Scientist: The target is small ribosomal subunit protein bS6: MGVNQRRNPMSQYEIAVLYHPDLEVDLTKAEEKVTKLFTSNGGKVVATDNWGKRKLAYTIKKQDHAVYVFYTVELPGEALQKIESTLNITDEVIRYLITKPDLKAIAKAEAAKAEKAKKAAERGDRDDEDDNDSDEA

The starting binder is a nanobody: EVQLVESGGGLVKPGGSLRLSCAASGFIDIVDPMLWFRQAPGKEREFVSAIYLPGRTYYADSVKGRFTISRDNAKNSLYLQMNSLRAEDTAVYYCVTIDVLLRGPKTYWGQGTLVTVSS

Predicted structure:
Amino acid sequence: MGVNQRRNPMSQYEIAVLYHPDLEVDLTKAEEKVTKLFTSNGGKVVATDNWGKRKLAYTIKKQDHAVYVFYTVELPGEALQKIESTLNITDEVIRYLITKPDLKAIAKAEAAKAEKAKKAAERGDRDDEDDNDSDEA
Amino acid sequence: EVQLVESGGGLVKPGGSLRLSCAASGFIDIVDPMLWFRQAPGKEREFVSAIYLPGRTYYADSVKGRFTISRDNAKNSLYLQMNSLRAEDTAVYYCVTIDVLLRGPKTYWGQGTLVTVSS
Repeated sequence: MGVNQRRNPMSQYEIAVLYHPDLEVDLTKAEEKVTKLFTSNGGKVVATDNWGKRKLAYTIKKQDHAVYVFYTVELPGEALQKIESTLNITDEVIRYLITKPDLKAIAKAEAAKAEKAKKAAERGDRDDEDDNDSDEA
Repeated sequence: EVQLVESGGGLVKPGGSLRLSCAASGFIDIVDPMLWFRQAPGKEREFVSAIYLPGRTYYADSVKGRFTISRDNAKNSLYLQMNSLRAEDTAVYYCVTIDVLLRGPKTYWGQGTLVTVSS
């Protein structure tokens, strides 16, 4: 379509939104707010998957549970910063995660970080080896 | 802290099958992706497969149609069914998870399990 030719390439993102657990009883307004945030920034919601209220691995914003909703969204990449900034100040949202389906690129970057940290540890930059310093005397 | 232990590697002839398992210790949230990577001798670690959510699976082109990733959240386990194995699938296979709920994402790698595909 000629209308979309000036936008940067759309990419598909997986967006997990963890809503405040009290919203389990009626999530409608919170979801409308979040999905409008996506669409108002040039996005298209491809799929929504509500997993309901679930226990968290650790407390987030004083909550032990959250309502988990997963969105598949097509977005121009430049929209992500504004979406993140808005989600950070959205009271209904206690946590979010935005990821691109190219998980291999993300995991490769994390592997490179781990190799750098391993090489630093091999040079003796370890904080948990204070006893070795005292033994050298 | 999450620890990952892979098993199921071994020696297999071309065309054969293996099923890899990865047992995790510690709690893994359903939002935390679980992945398989592999590393052949002299090569960089390469992506094999990932499961991000139930029903959201991804595969490297070289393994599509031959490998199937699955996840059992109740058992805190990840699996890789490898069919129609080829010599180029020979590698150490690593189980990976990313704790994405932490302020700075933290990646956990297993020790790896060796798969050898040879006549």

Where do they meet?

Colleague: The binder's CDR loops cover target strands bearing W51, Y68, F70, R95 and L97, while its framework meets a helix around target E110. Numbering is sequential along each chain, not an antibody scheme. All structures and binding outcomes here are computed, not measured.

Scientist: Is the candidate with P to D at position 54 worse at binding than the start?

Colleague: Yes, it is predicted to be far worse. Binder P54, in CDR2, rests against target W51. The candidate has no reliable pose, but a carboxylate may suit that aromatic surface poorly. The start remains the template, our best design so far.

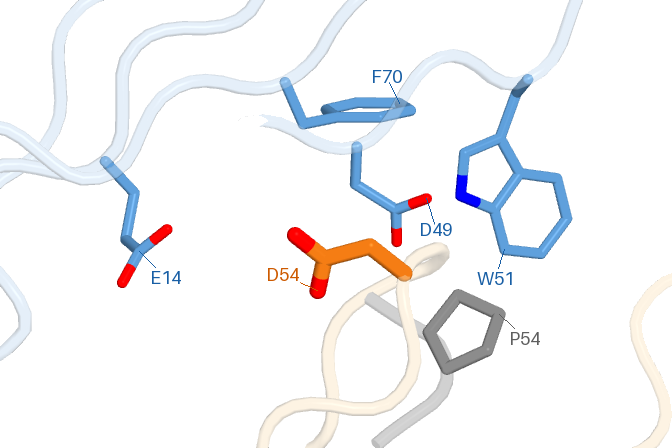
P to D at position 54, overlaid on the template's pose, with the old side chain gray, the new orange, and target E14, W51 and F70 blue. Each close-up shows one of several predicted models, with close polar atoms joined by dashes; only those that persist from model to model count as bonds in the text.

Scientist: Should I worry about Y to G at position 52 with R to P at position 56?

Colleague: Yes, binding is predicted to worsen. Binder Y52 lies against target T99 and L103, while binder R56 salt-bridges target E14 and hydrogen-bonds to T72. Losing either side chain could matter, but the new pose is uncertain.

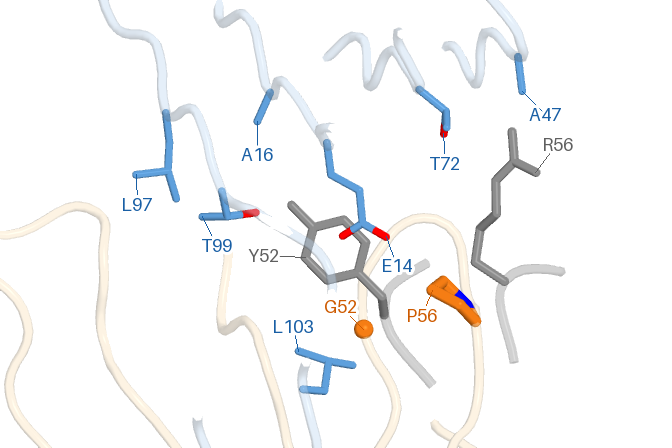
Y to G at position 52 and R to P at position 56, with target E14, T72, T99 and L103.

Scientist: Can L to R at position 102 with G to P at position 104 be regarded as beneficial?

Colleague: Yes, the pair is predicted to help, and both enter the template. Position 102 keeps its backbone hydrogen bond to target Y58 but loses its other contacts. Binder L101 trades a bond to target Y58 for packing against L18, and binder R103 meets target R95 despite their like charges. Position 104 makes no lasting contact either way, though proline may stiffen CDR3. Neither edit can take sole credit.

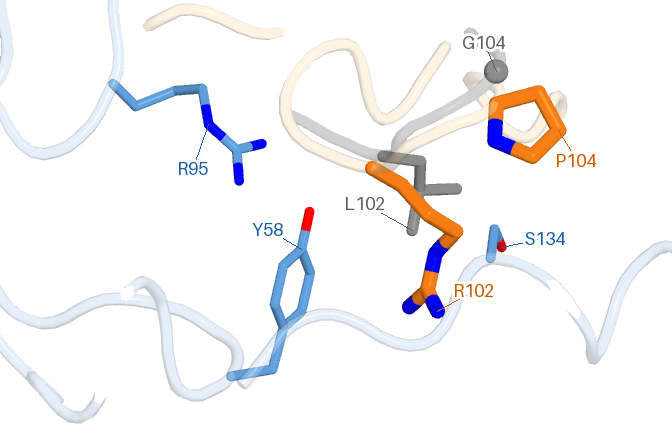
L to R at position 102 and G to P at position 104, with target Y58 and R95.

Scientist: Does D to M at position 29 make a worse binder than the template?

Colleague: Yes, a far worse one in the predictions. Binder D29, in CDR1, touches and hydrogen-bonds to target Y68. Methionine yields no dependable pose, plausibly because it cannot replace that bond.

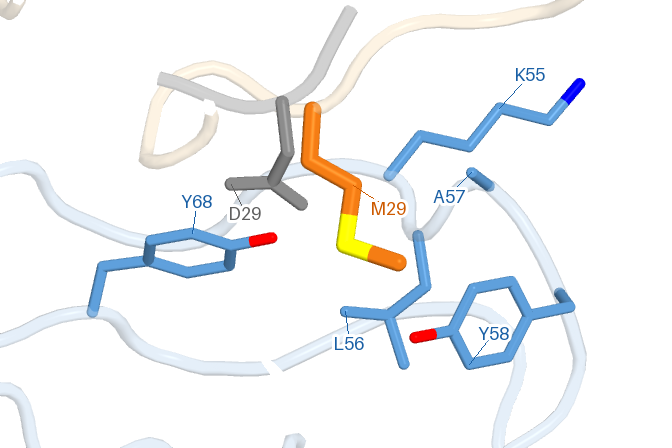
D to M at position 29, with target A57 and Y68.

Scientist: Should D to Y at position 99 concern me?

Colleague: Yes, binding is expected to weaken. Both residues lie against target Y58, but only aspartate hydrogen-bonds to it. Binder L101 regains its backbone bond to that tyrosine, apparently without making up the loss.

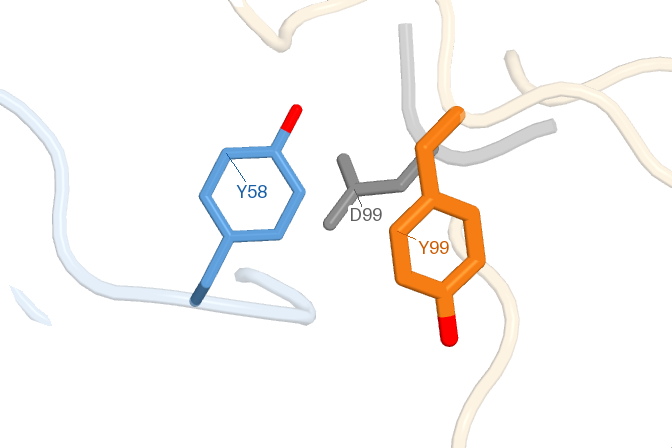
D to Y at position 99, with target Y58.

Scientist: Is I to W at position 30 beneficial?

Colleague: No, it is predicted to be strongly detrimental. Both side chains touch target W51, R54 and Y68, but binder L101 loses target I60. The bulkier ring may disturb how the binder sits.

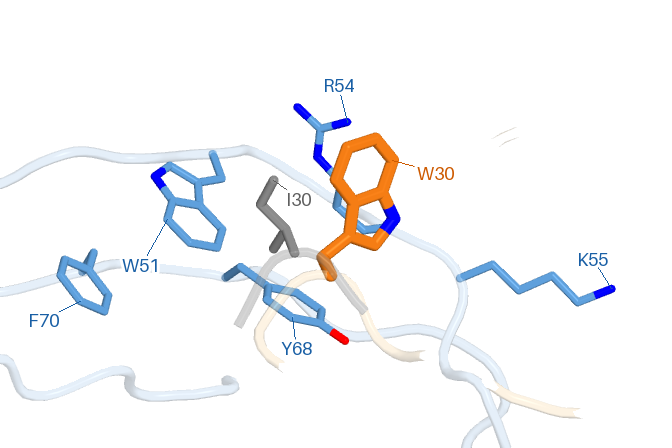
I to W at position 30, with target W51, R54 and Y68.

Scientist: Is binding worse with L to M at position 53 plus P to D at position 54?

Colleague: Yes, far worse, as modelled. In the template, binder L53 touches target F70 and binder P54 has no persistent contact. The candidate cannot be placed reliably. Aspartate was already unfavorable alone, so methionine's share is unknown.

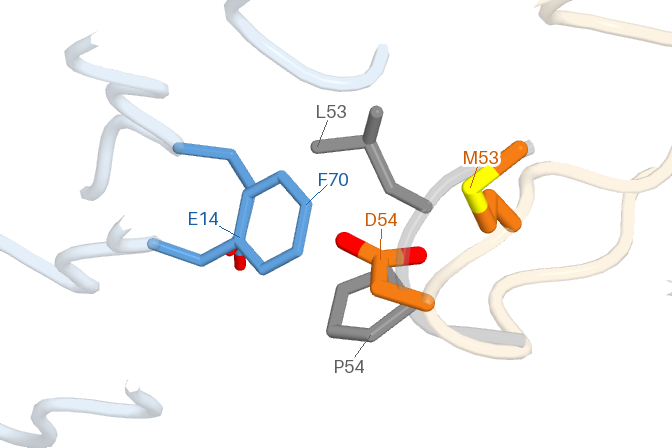
L to M at position 53 and P to D at position 54, overlaid on the template's pose, with target E14 and F70.

Scientist: Need I worry about F to D at position 27 with R to S at position 102?

Colleague: Yes, predicted binding falls sharply. Binder F27 covers target L56 and A57, and binder R102's backbone bonds to target Y58. No trustworthy pose emerges. Putting charge against a nonpolar patch may be costly, but serine could contribute too.

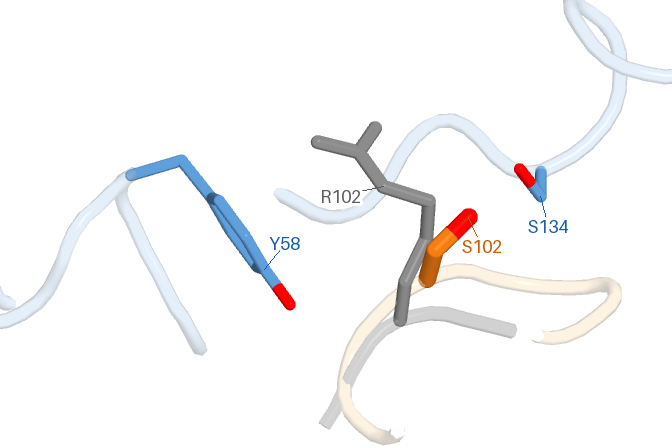
R to S at position 102, overlaid on the template's pose, with target Y58 and S134.

Scientist: Does Y to F at binder position 58 benefit binding?

Colleague: No, it is predicted to be about neutral, so the template stands. The tyrosine has no stable contact here. Phenylalanine reaches target L103, and binder Y52 gains a hydrogen bond to target T99, without evident benefit. The hydroxyl at 58 seems dispensable.

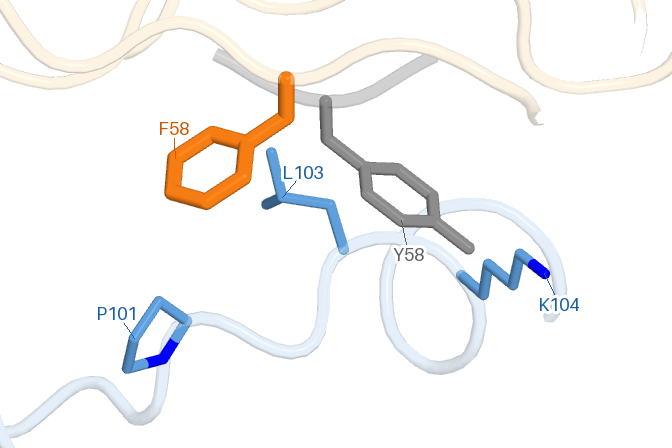
Y to F at position 58, with target P101, L103 and K104.

Scientist: Is the candidate with R to Y at position 56 and R to I at position 103 worse?

Colleague: No, it is computed to be roughly equivalent, and neither edit is kept. At 56, a hydrogen bond and packing replace the salt bridge to target E14. Isoleucine at 103 removes the like charge beside target R95 but only grazes it. Gains and losses may cancel.

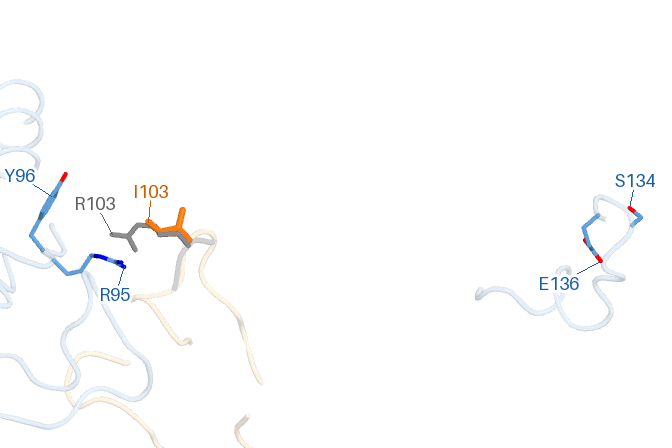
R to I at position 103, with target R95 and Y96.

Scientist: Is R to V at position 102 cause for concern?

Colleague: Yes, binding is predicted to worsen. The backbone bond to target Y58 survives and binder L101 adds another, but binder R103 stops packing against target R95. Branched valine may alter the loop's shape.

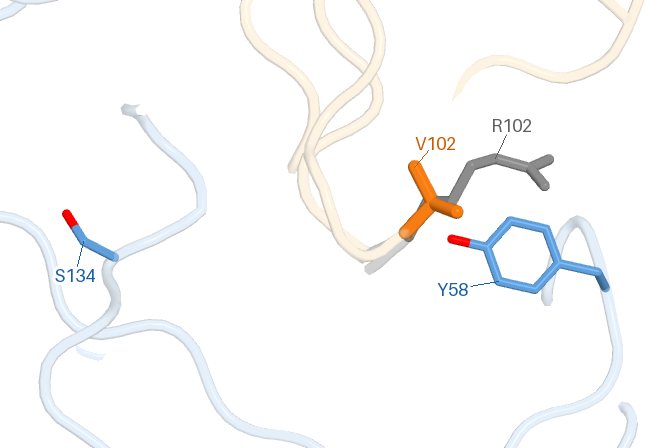
R to V at position 102, with target Y58 and S134.

Scientist: Can L to F at position 53 with V to M at position 100 count as beneficial?

Colleague: Yes, predicted binding improves, and both join the template. Binder F53 keeps target F70 and adds E14, while binder M100 meets target L97 as valine did. Larger hydrophobic side chains may cover these strands more fully, though their contributions cannot be separated.

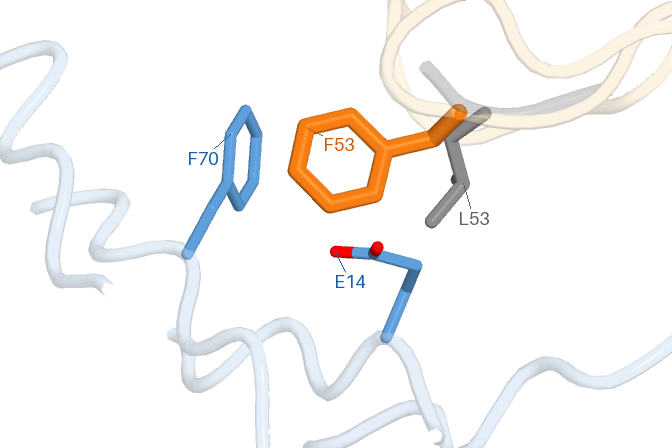
L to F at position 53, with target E14 and F70.

Scientist: Is binding worse with L to F at position 35 and F to M at position 53?

Colleague: Yes, it is modelled as worse. Binder F35 rests against target I106, which leucine only brushed, and binder M53 retains target E14 and F70. These contacts do not explain the decline.

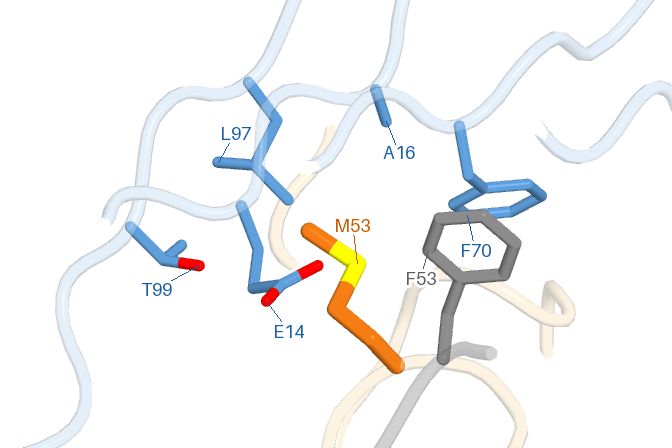
F to M at position 53, with target E14, F70 and L97.

Scientist: Should I worry about Y to L at binder position 58?

Colleague: No, it is predicted to enhance binding greatly, and this becomes the template. Tyrosine by now touches target P101 and L103, whereas leucine meets target K100. Binder P33 and L35 gain target P101, and binder R45 salt-bridges target E110. Since phenylalanine changed little, removing the ring may be what lets the binder settle against this loop and helix.

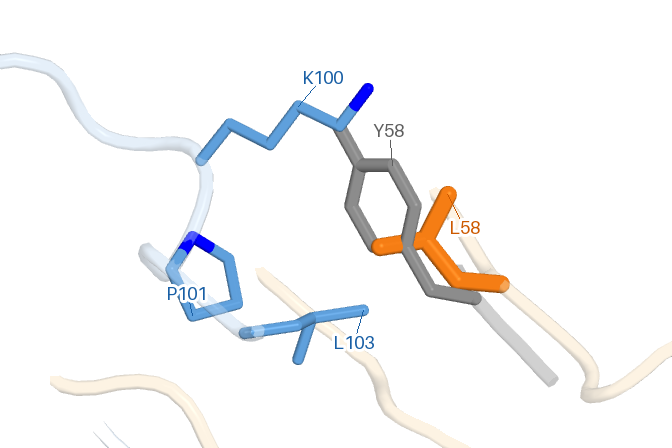
Y to L at position 58, with target K100, P101 and L103.

Scientist: Does L to W at position 101 give a worse binder?

Colleague: Yes, far worse by prediction. Binder L101 nestles among target L18, I60, R95 and L97. Tryptophan keeps the backbone bond to R95 but exchanges I60 for Y96, and the pose shifts. Despite new contacts with target L103 and E14, binder P33 and L35 lose target P101, and binder F37 loses target I106. The ring is probably too large for this hollow.

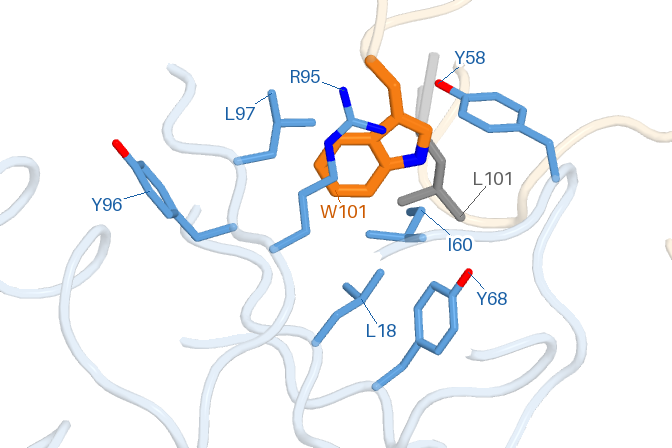
L to W at position 101, with target L18, I60, R95, Y96 and L97.

Scientist: Is D to L at position 29 with R to A at position 102 beneficial?

Colleague: No, it is predicted to be highly detrimental, with no convincing pose. In the template, binder D29 bonds to target Y68, and binder R102 touches and backbone-bonds to target Y58. Single edits at both positions were unfavorable, so either could contribute.

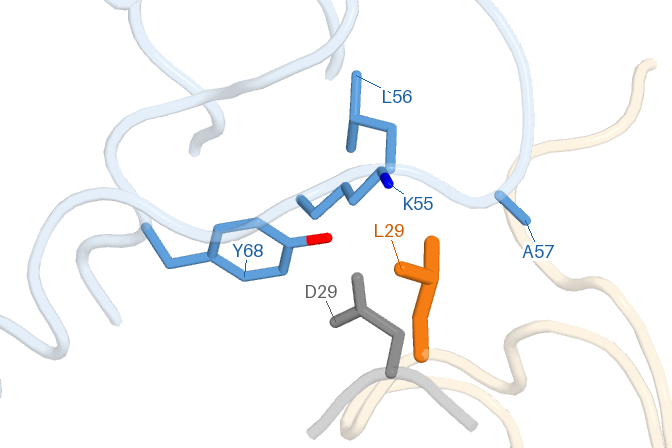
D to L at position 29, with target A57 and Y68.

Scientist: Which candidate is best overall?

Colleague: The one carrying F53, L58, M100, R102 and P104, predicted to bind far better than the start, with a confidently modelled interface: EVQLVESGGGLVKPGGSLRLSCAASGFIDIVDPMLWFRQAPGKEREFVSAIYFPGRTLYADSVKGRFTISRDNAKNSLYLQMNSLRAEDTAVYYCVTIDMLRRPPKTYWGQGTLVTVSS

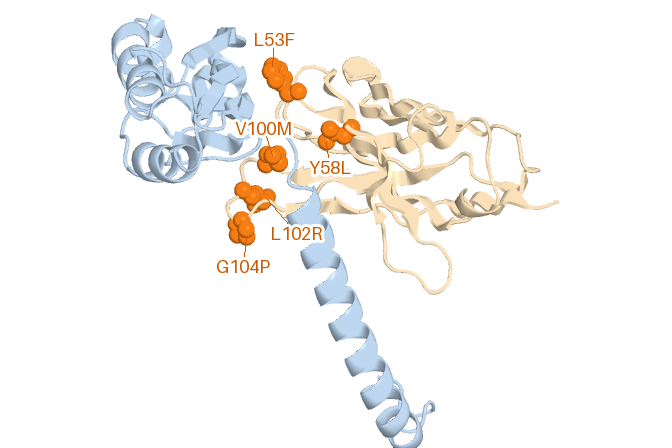
The final complex, with the target pale blue, the binder pale orange and side chains differing from the start as orange spheres.

Scientist: So what does this target want from a binder?

Colleague: The predictions favor hydrophobic side chains of fitting size on its strands: binder I30 against target W51 and Y68, binder L101 between target L18 and I60, and binder F53 and M100, as a pair, on target F70 and L97. They favor aspartates at binder 29 and 99, hydrogen-bonding to target Y68 and Y58, and R102 together with P104 in CDR3. At binder 58 they prefer leucine to an aromatic ring, beside target K100. They argue against tryptophan at binder 30 or 101, aspartate at 54, valine at 102, and giving up either hydrogen-bonding aspartate.